The starting design was a nanobody that sat against the bacterial CRISPR-associated endoribonuclease Cas2, using all three CDR loops and part of its framework.

Target sequence: MWMLVMFDLPVLEKAERKAASAFRNTLLDLGFEMSQFSVYLRFCTSQAQLDTLCKSVEQCLPEGGKVHVLQFTDKQYERTITYQGKSRQPSKKAPDQFDLF

Starting nanobody: EVQLVESGGGLVQPGRSLTLSCAASGFSVSDYEMGWYRQAPGKQRELVAAIVDEDTYYADSVKGRFTISRDNAKNSIYLQMNSLRPEDTALYYCAANELASLGEIYWGQGTQVTVSS

In silico complex, binder last:
Amino acid sequence: MWMLVMFDLPVLEKAERKAASAFRNTLLDLGFEMSQFSVYLRFCTSQAQLDTLCKSVEQCLPEGGKVHVLQFTDKQYERTITYQGKSRQPSKKAPDQFDLF
Amino acid sequence: EVQLVESGGGLVQPGRSLTLSCAASGFSVSDYEMGWYRQAPGKQRELVAAIVDEDTYYADSVKGRFTISRDNAKNSIYLQMNSLRPEDTALYYCAANELASLGEIYWGQGTQVTVSS
Repeated sequence: MWMLVMFDLPVLEKAERKAASAFRNTLLDLGFEMSQFSVYLRFCTSQAQLDTLCKSVEQCLPEGGKVHVLQFTDKQYERTITYQGKSRQPSKKAPDQFDLF
Repeated sequence: EVQLVESGGGLVQPGRSLTLSCAASGFSVSDYEMGWYRQAPGKQRELVAAIVDEDTYYADSVKGRFTISRDNAKNSIYLQMNSLRPEDTALYYCAANELASLGEIYWGQGTQVTVSS
């Protein structure tokens, strides 16, 4: 299972920039990886782990902006279609299940 | 107009070092998420390193070998690439995005890095 967090946060005020930075660092501390700017991705081994992480993310939300938390099965993630301009790119794969043990 | 101009790519032998530079114009690099992406033939463009505010991020494949840095006075970012391997061969892109935003990512033209004997 995969968890994707993407966000659009206010950063005009110094306190807002600090809050955005703190949220980003919290995601990294929770084991998310930056997939691209403002998009963070984490593999989850179970629904229970995903539910726990979702609660942890909720507890650390900044006051402003918008945060999306998306959930995917490994199969749905492997079906991701990526384009670079009009050119379709090769698909990424989920981690090998043997690597999880 | 937002522009990103990479330089410093080239052909190097495995185990050697290379420094990439990206000069930005039309915005301040301190107010943007700045980073380096790479794309090898037949693969997706992937994030290699990012500098966001005072924090840095590195892909696992380059941790301990690559270092991103920012020079606000020159409005530039750099990628120091040490202990280069053949799998680091790719077209390297400078990229910029407004801080904490899902807005448009601005791309440079890319600079080729080739690591071979």

Residues are numbered sequentially along each chain, not by an antibody scheme. Binder residues E33, Y37, A95, N97 and I105 surrounded target F37, while binder L47, A50 and Y57 covered target M34. CDR3 lay along target M6, F7, L9 and V11, and binder D31 and D53 formed salt bridges with R17 on a target helix. All structures and binding effects described here were computed, and only experiments could confirm them.

Each mutant was compared with the reference, the best design up to that point.

## Mutant 1: E33L

In CDR1, binder E33 touched target F37 and hydrogen-bonded to target S38. Swapping it for leucine was predicted to be very damaging. No reliable complex emerged. Leucine's side chain cannot hydrogen-bond, so the site may have needed a polar group despite the neighboring aromatic ring.

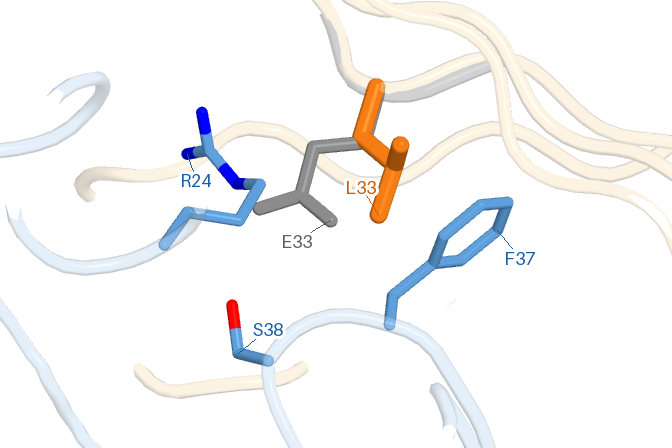
E33L overlaid on the reference pose, with the old side chain gray, the new one orange, and target R24, F37 and S38 blue. Each close-up shows one of several predicted models, with close polar atoms joined by dashes; the text counts only contacts that most of the models share.

## Mutant 2: A95W

Tryptophan replaced binder A95, a CDR3 residue resting against target F37. The modelled interaction got much weaker, and the nanobody could not be placed with confidence. The large indole probably crowded the space occupied by the target's ring.

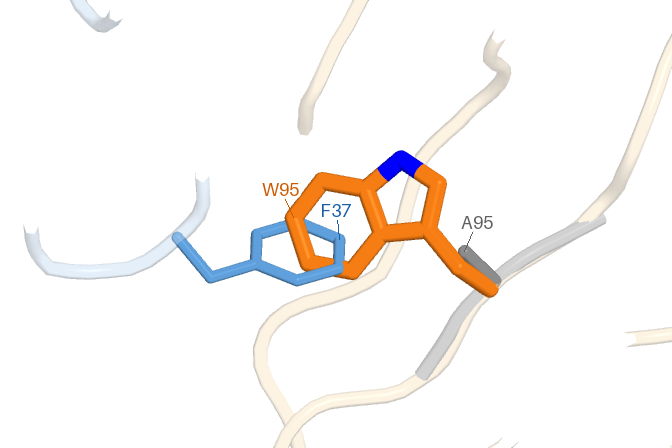
A95W overlaid on the reference pose beside target F37.

## Mutant 3: E33V

Binder E33, in contact with target F37 and S38, was next changed to valine. This mutant came out far behind in the prediction, with no dependable binding geometry. Two hydrophobic residues of different size had now fared alike, suggesting that lost polarity or charge was responsible.

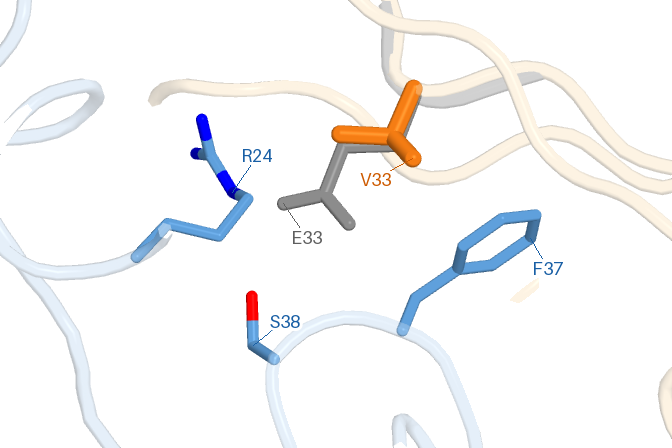
E33V superimposed on the reference pose near target R24, F37 and S38.

## Mutant 4: A100K

Binder A100 in CDR3 touched target F7 and shared a backbone-to-backbone hydrogen bond with target L9. Lysine here was computed to be strongly unfavorable. The pose was uncertain, but a long, positive side chain would plausibly fit poorly where two backbones met near target arginines.

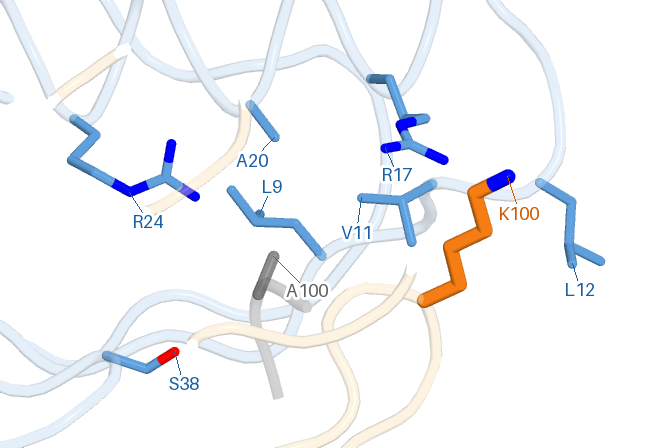
A100K overlaid on the reference pose among target L9, V11, R17, R24 and S38.

## Mutant 5: E33D

Aspartate shortened binder E33, the neighbor of target F37 and S38, by one methylene. The swap was predicted to be advantageous, and this mutant became the reference. D33 still touched F37, although the hydrogen bond to S38 disappeared, as did the contact between binder A100 and target F7. These losses did not explain the gain; perhaps the shorter acid fitted more easily while keeping its charge near target R24.

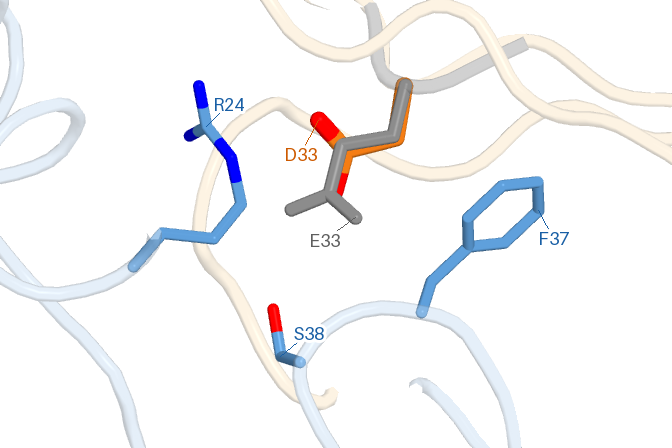
E33D with target R24, F37 and S38.

## Mutant 6: Y57H

In the new reference, binder Y57 of CDR2 lay against target L28 and M34. Histidine in its place was predicted to diminish binding. H57 reached only M34, while elsewhere binder S101 gained a hydrogen bond to target D8. The smaller, more polar ring probably covered the hydrophobic patch less well.

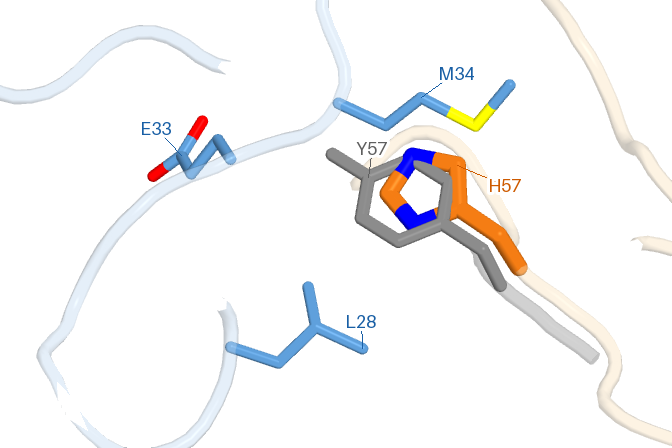
Y57H beside target L28, E33 and M34.

## Mutant 7: L99D

Binder L99, a CDR3 residue leaning on target V11, was swapped for aspartate. The result was computed to be highly unfavorable, and no trustworthy pose was found. A carboxylate against valine would likely give up its surrounding water without gaining a polar partner.

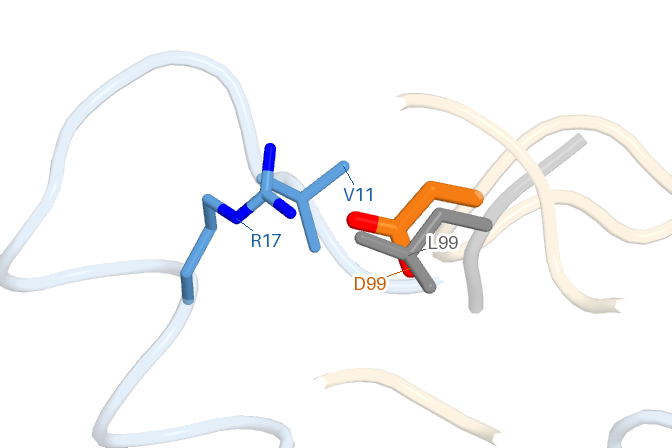
L99D superimposed on the reference pose with target V11 and R17.

## Mutant 8: D53R

Arginine reversed the charge of binder D53 in CDR2, which had formed a salt bridge with target R17. The modelled interaction got far weaker, leaving the arrangement of the chains unresolved. Added bulk and repulsion from a helix bearing target R17, K18 and R24 may both have contributed.

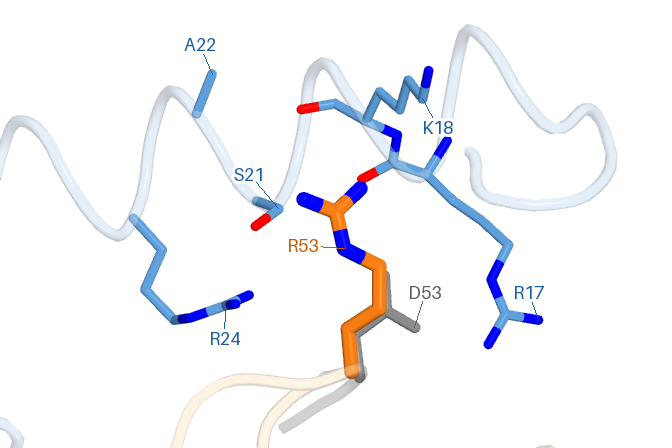
D53R overlaid on the reference pose near target R17, K18, S21 and R24.

## Mutant 9: S101T

Binder S101 in CDR3 made a backbone hydrogen bond to target S38. With threonine here, the mutant came out ahead in the prediction, and the reference became E33D+S101T. The same bond persisted, so the contacts offered no explanation. Threonine's branched side chain may have steadied the loop.

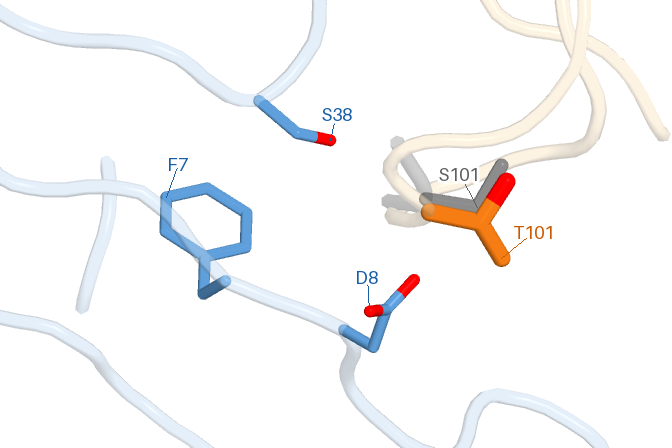
S101T alongside target F7, D8 and S38.

## Mutant 10: L102T

Threonine replaced binder L102, which nestled against target M6, F7, D8 and S38 and made a backbone hydrogen bond to D8. The swap was predicted to diminish binding sharply. The resulting pose was unreliable, but threonine was probably too short and polar to fill the space leucine had occupied.

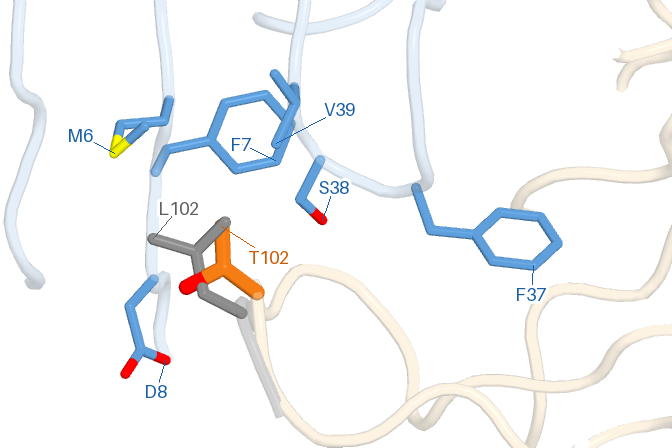
L102T among target M6, F7, D8 and S38.

## Mutant 11: D31S

Binder D31 in CDR1, salt-bridged to target R17, was changed to serine. This was predicted to be tolerated, with essentially no change, and the reference was kept. S31 had no steady partner, and binder S30 and D53 also lost their bonds to R17, while binder Q44 gained packing against target P90. The links to R17 therefore seemed dispensable, unless the new contact offset their loss.

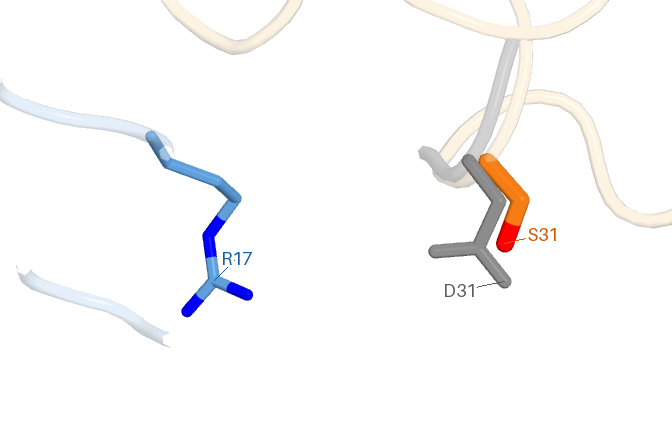
D31S next to target R17.

## Mutant 12: D53N

Binder D53, the other acid paired with target R17, became asparagine, a neutral residue of similar shape. The mutant fell far behind in the prediction and yielded no convincing complex. Together with D53R, this pointed to a need for negative charge. The salt bridge alone was an unlikely explanation, since D31S had lost it without penalty; the charge may have complemented the basic helix more broadly.

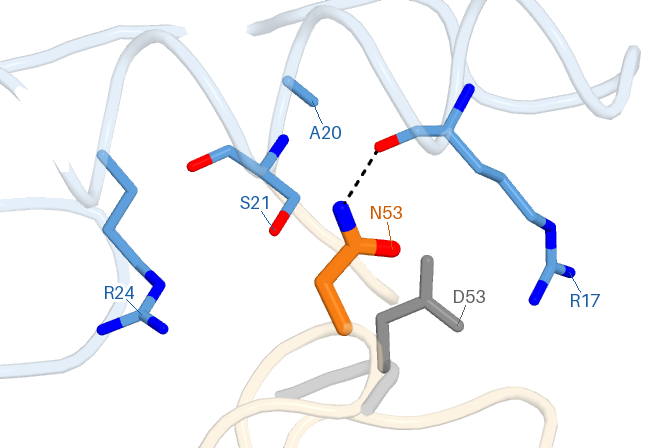
D53N with target R17, A20, S21 and R24.

## Mutant 13: Y57D

Aspartate replaced binder Y57, which now contacted target L28, E33 and M34. The swap was predicted to be severely damaging, and the nanobody's placement became uncertain. As with histidine, reduced hydrophobic cover was a likely cause, perhaps worsened here by repulsion from target E33.

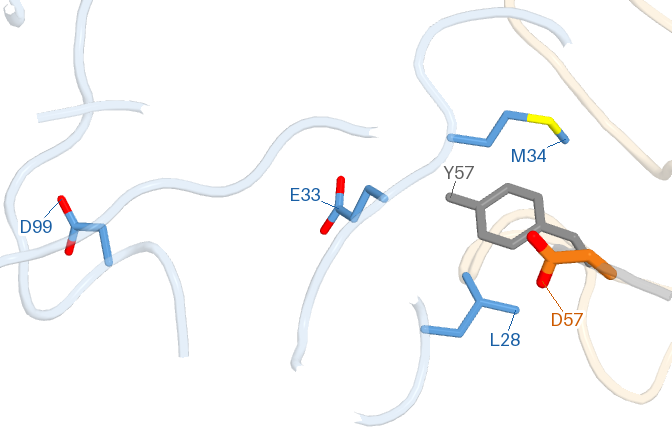
Y57D near target L28, E33 and M34.

## Mutant 14: L99A

Binder L99, still against target V11, was trimmed to alanine. The modelled interaction got much weaker. A99 only grazed target L9 and V11. Binder S30 and D31 also lost their bonds to target R17, and binder D55 lost a salt bridge with target R24. Because alanine added no charge, missing hydrophobic bulk seemed the common problem with L99D.

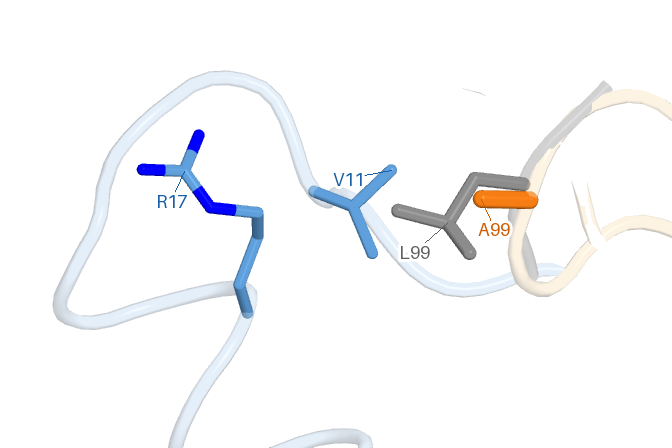
L99A beside target V11 and R17.

## Mutant 15: A95Y

Tyrosine was placed at binder A95, whose methyl group met target F37. This was computed to be very unfavorable, and no well-defined binding mode remained. Like tryptophan, tyrosine probably needed more room than the pocket around F37 allowed.

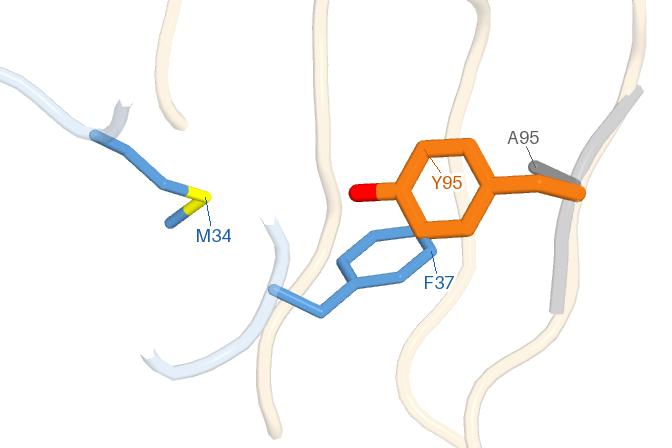
A95Y overlaid on the reference pose with target M34 and F37.

## Mutant 16: V52S

Binder V52 in CDR2 rested against target R24. Serine here was predicted to boost binding, making E33D+V52S+S101T the reference. S52 kept the contact and added a backbone hydrogen bond to R24, while binder Q39 gained a hydrogen bond to target Q84. The smaller, polar residue may have let the loop settle closer to the arginine.

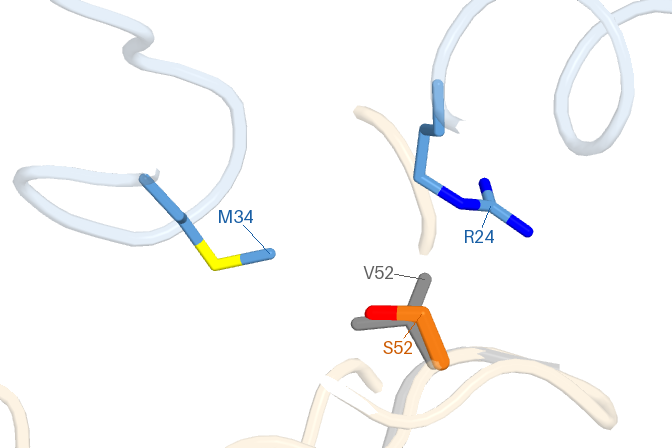
V52S with target R24 and M34.

## Mutant 17: D33E

Binder D33, touching target F37, was returned to its original glutamate. The reversal was predicted to be highly damaging and gave no credible pose. This supported a preference for the shorter acid. Glutamate had been accommodated in the starting design, so binder S52 and T101 may have left less room for it, although their roles were not separated.

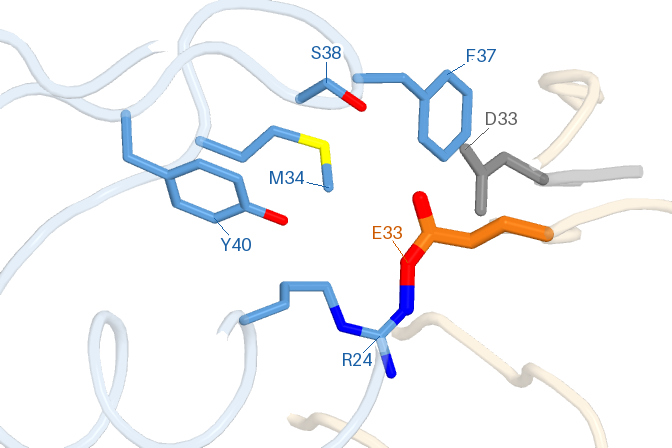
D33E among target R24, M34, F37, S38 and Y40.

## Mutant 18: S28T

Binder S28 in CDR1, which had no lasting contact with the target, was swapped for threonine. The change was computed to be neutral and was not carried forward. T28 likewise found no steady partner, which probably explained the indifference. Elsewhere, binder Q44 lost contact with target K92 at no evident cost.

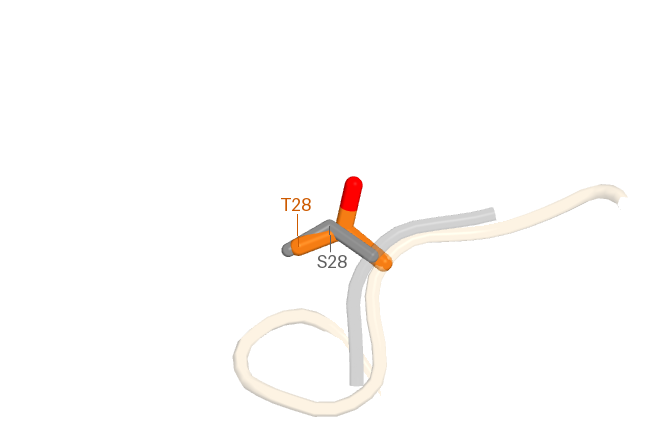
S28T, with no target residue close enough to be drawn.

## Mutant 19: L102Y

Tyrosine replaced binder L102 in its niche among target M6, F7, D8 and S38. The mutant came out far behind in the prediction, and its contacts could not be assigned reliably. Taken with L102T, this suggested a site matched to leucine's size and shape, with too little room for a rigid ring.

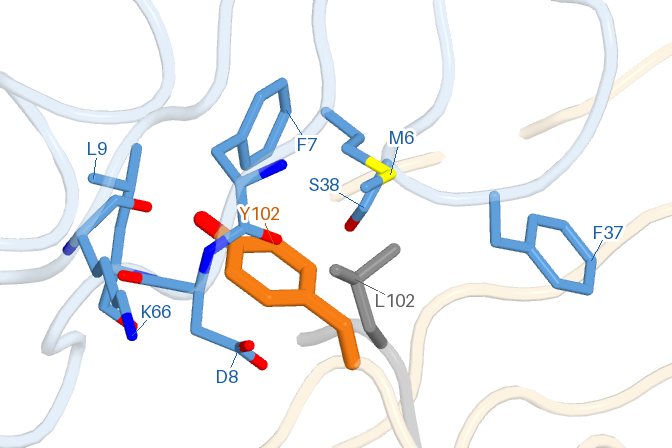
L102Y superimposed on the reference pose near target M6, F7, D8 and S38.

## The resulting design

The best design overall was E33D+V52S+S101T, which came out far ahead of the starting nanobody in the prediction and had a confidently modelled interface.

Final sequence: EVQLVESGGGLVQPGRSLTLSCAASGFSVSDYDMGWYRQAPGKQRELVAAISDEDTYYADSVKGRFTISRDNAKNSIYLQMNSLRPEDTALYYCAANELATLGEIYWGQGTQVTVSS

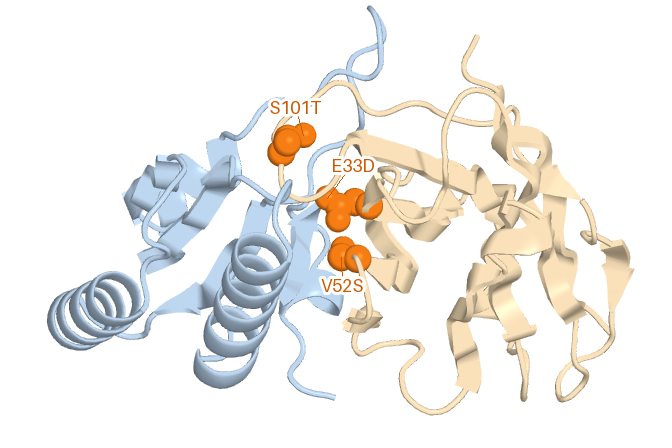
The whole final complex, with the target pale blue, the binder pale orange, and the side chains changed by E33D+V52S+S101T as orange spheres.

Against this face of Cas2, the predictions favored closely fitted hydrophobic contacts: a small alanine at binder position 95 against target F37, leucine at 99 against target V11, leucine at 102 against target M6 and F7, and tyrosine at 57 over target L28 and M34. Framework residues also contacted the target, but were never varied.

Around these contacts, the predictions favored short polar side chains on the binder: aspartate at 33 and 53, serine at 52 beside target R24, and threonine at 101 beside target S38. Binder positions 28 and 31 each accepted the one swap tried. The changes to avoid were aromatic bulk at 95 or 102, smaller or more polar residues at 57, 99 or 102, hydrophobic or longer side chains at 33, lysine at 100, and loss of the negative charge at 53.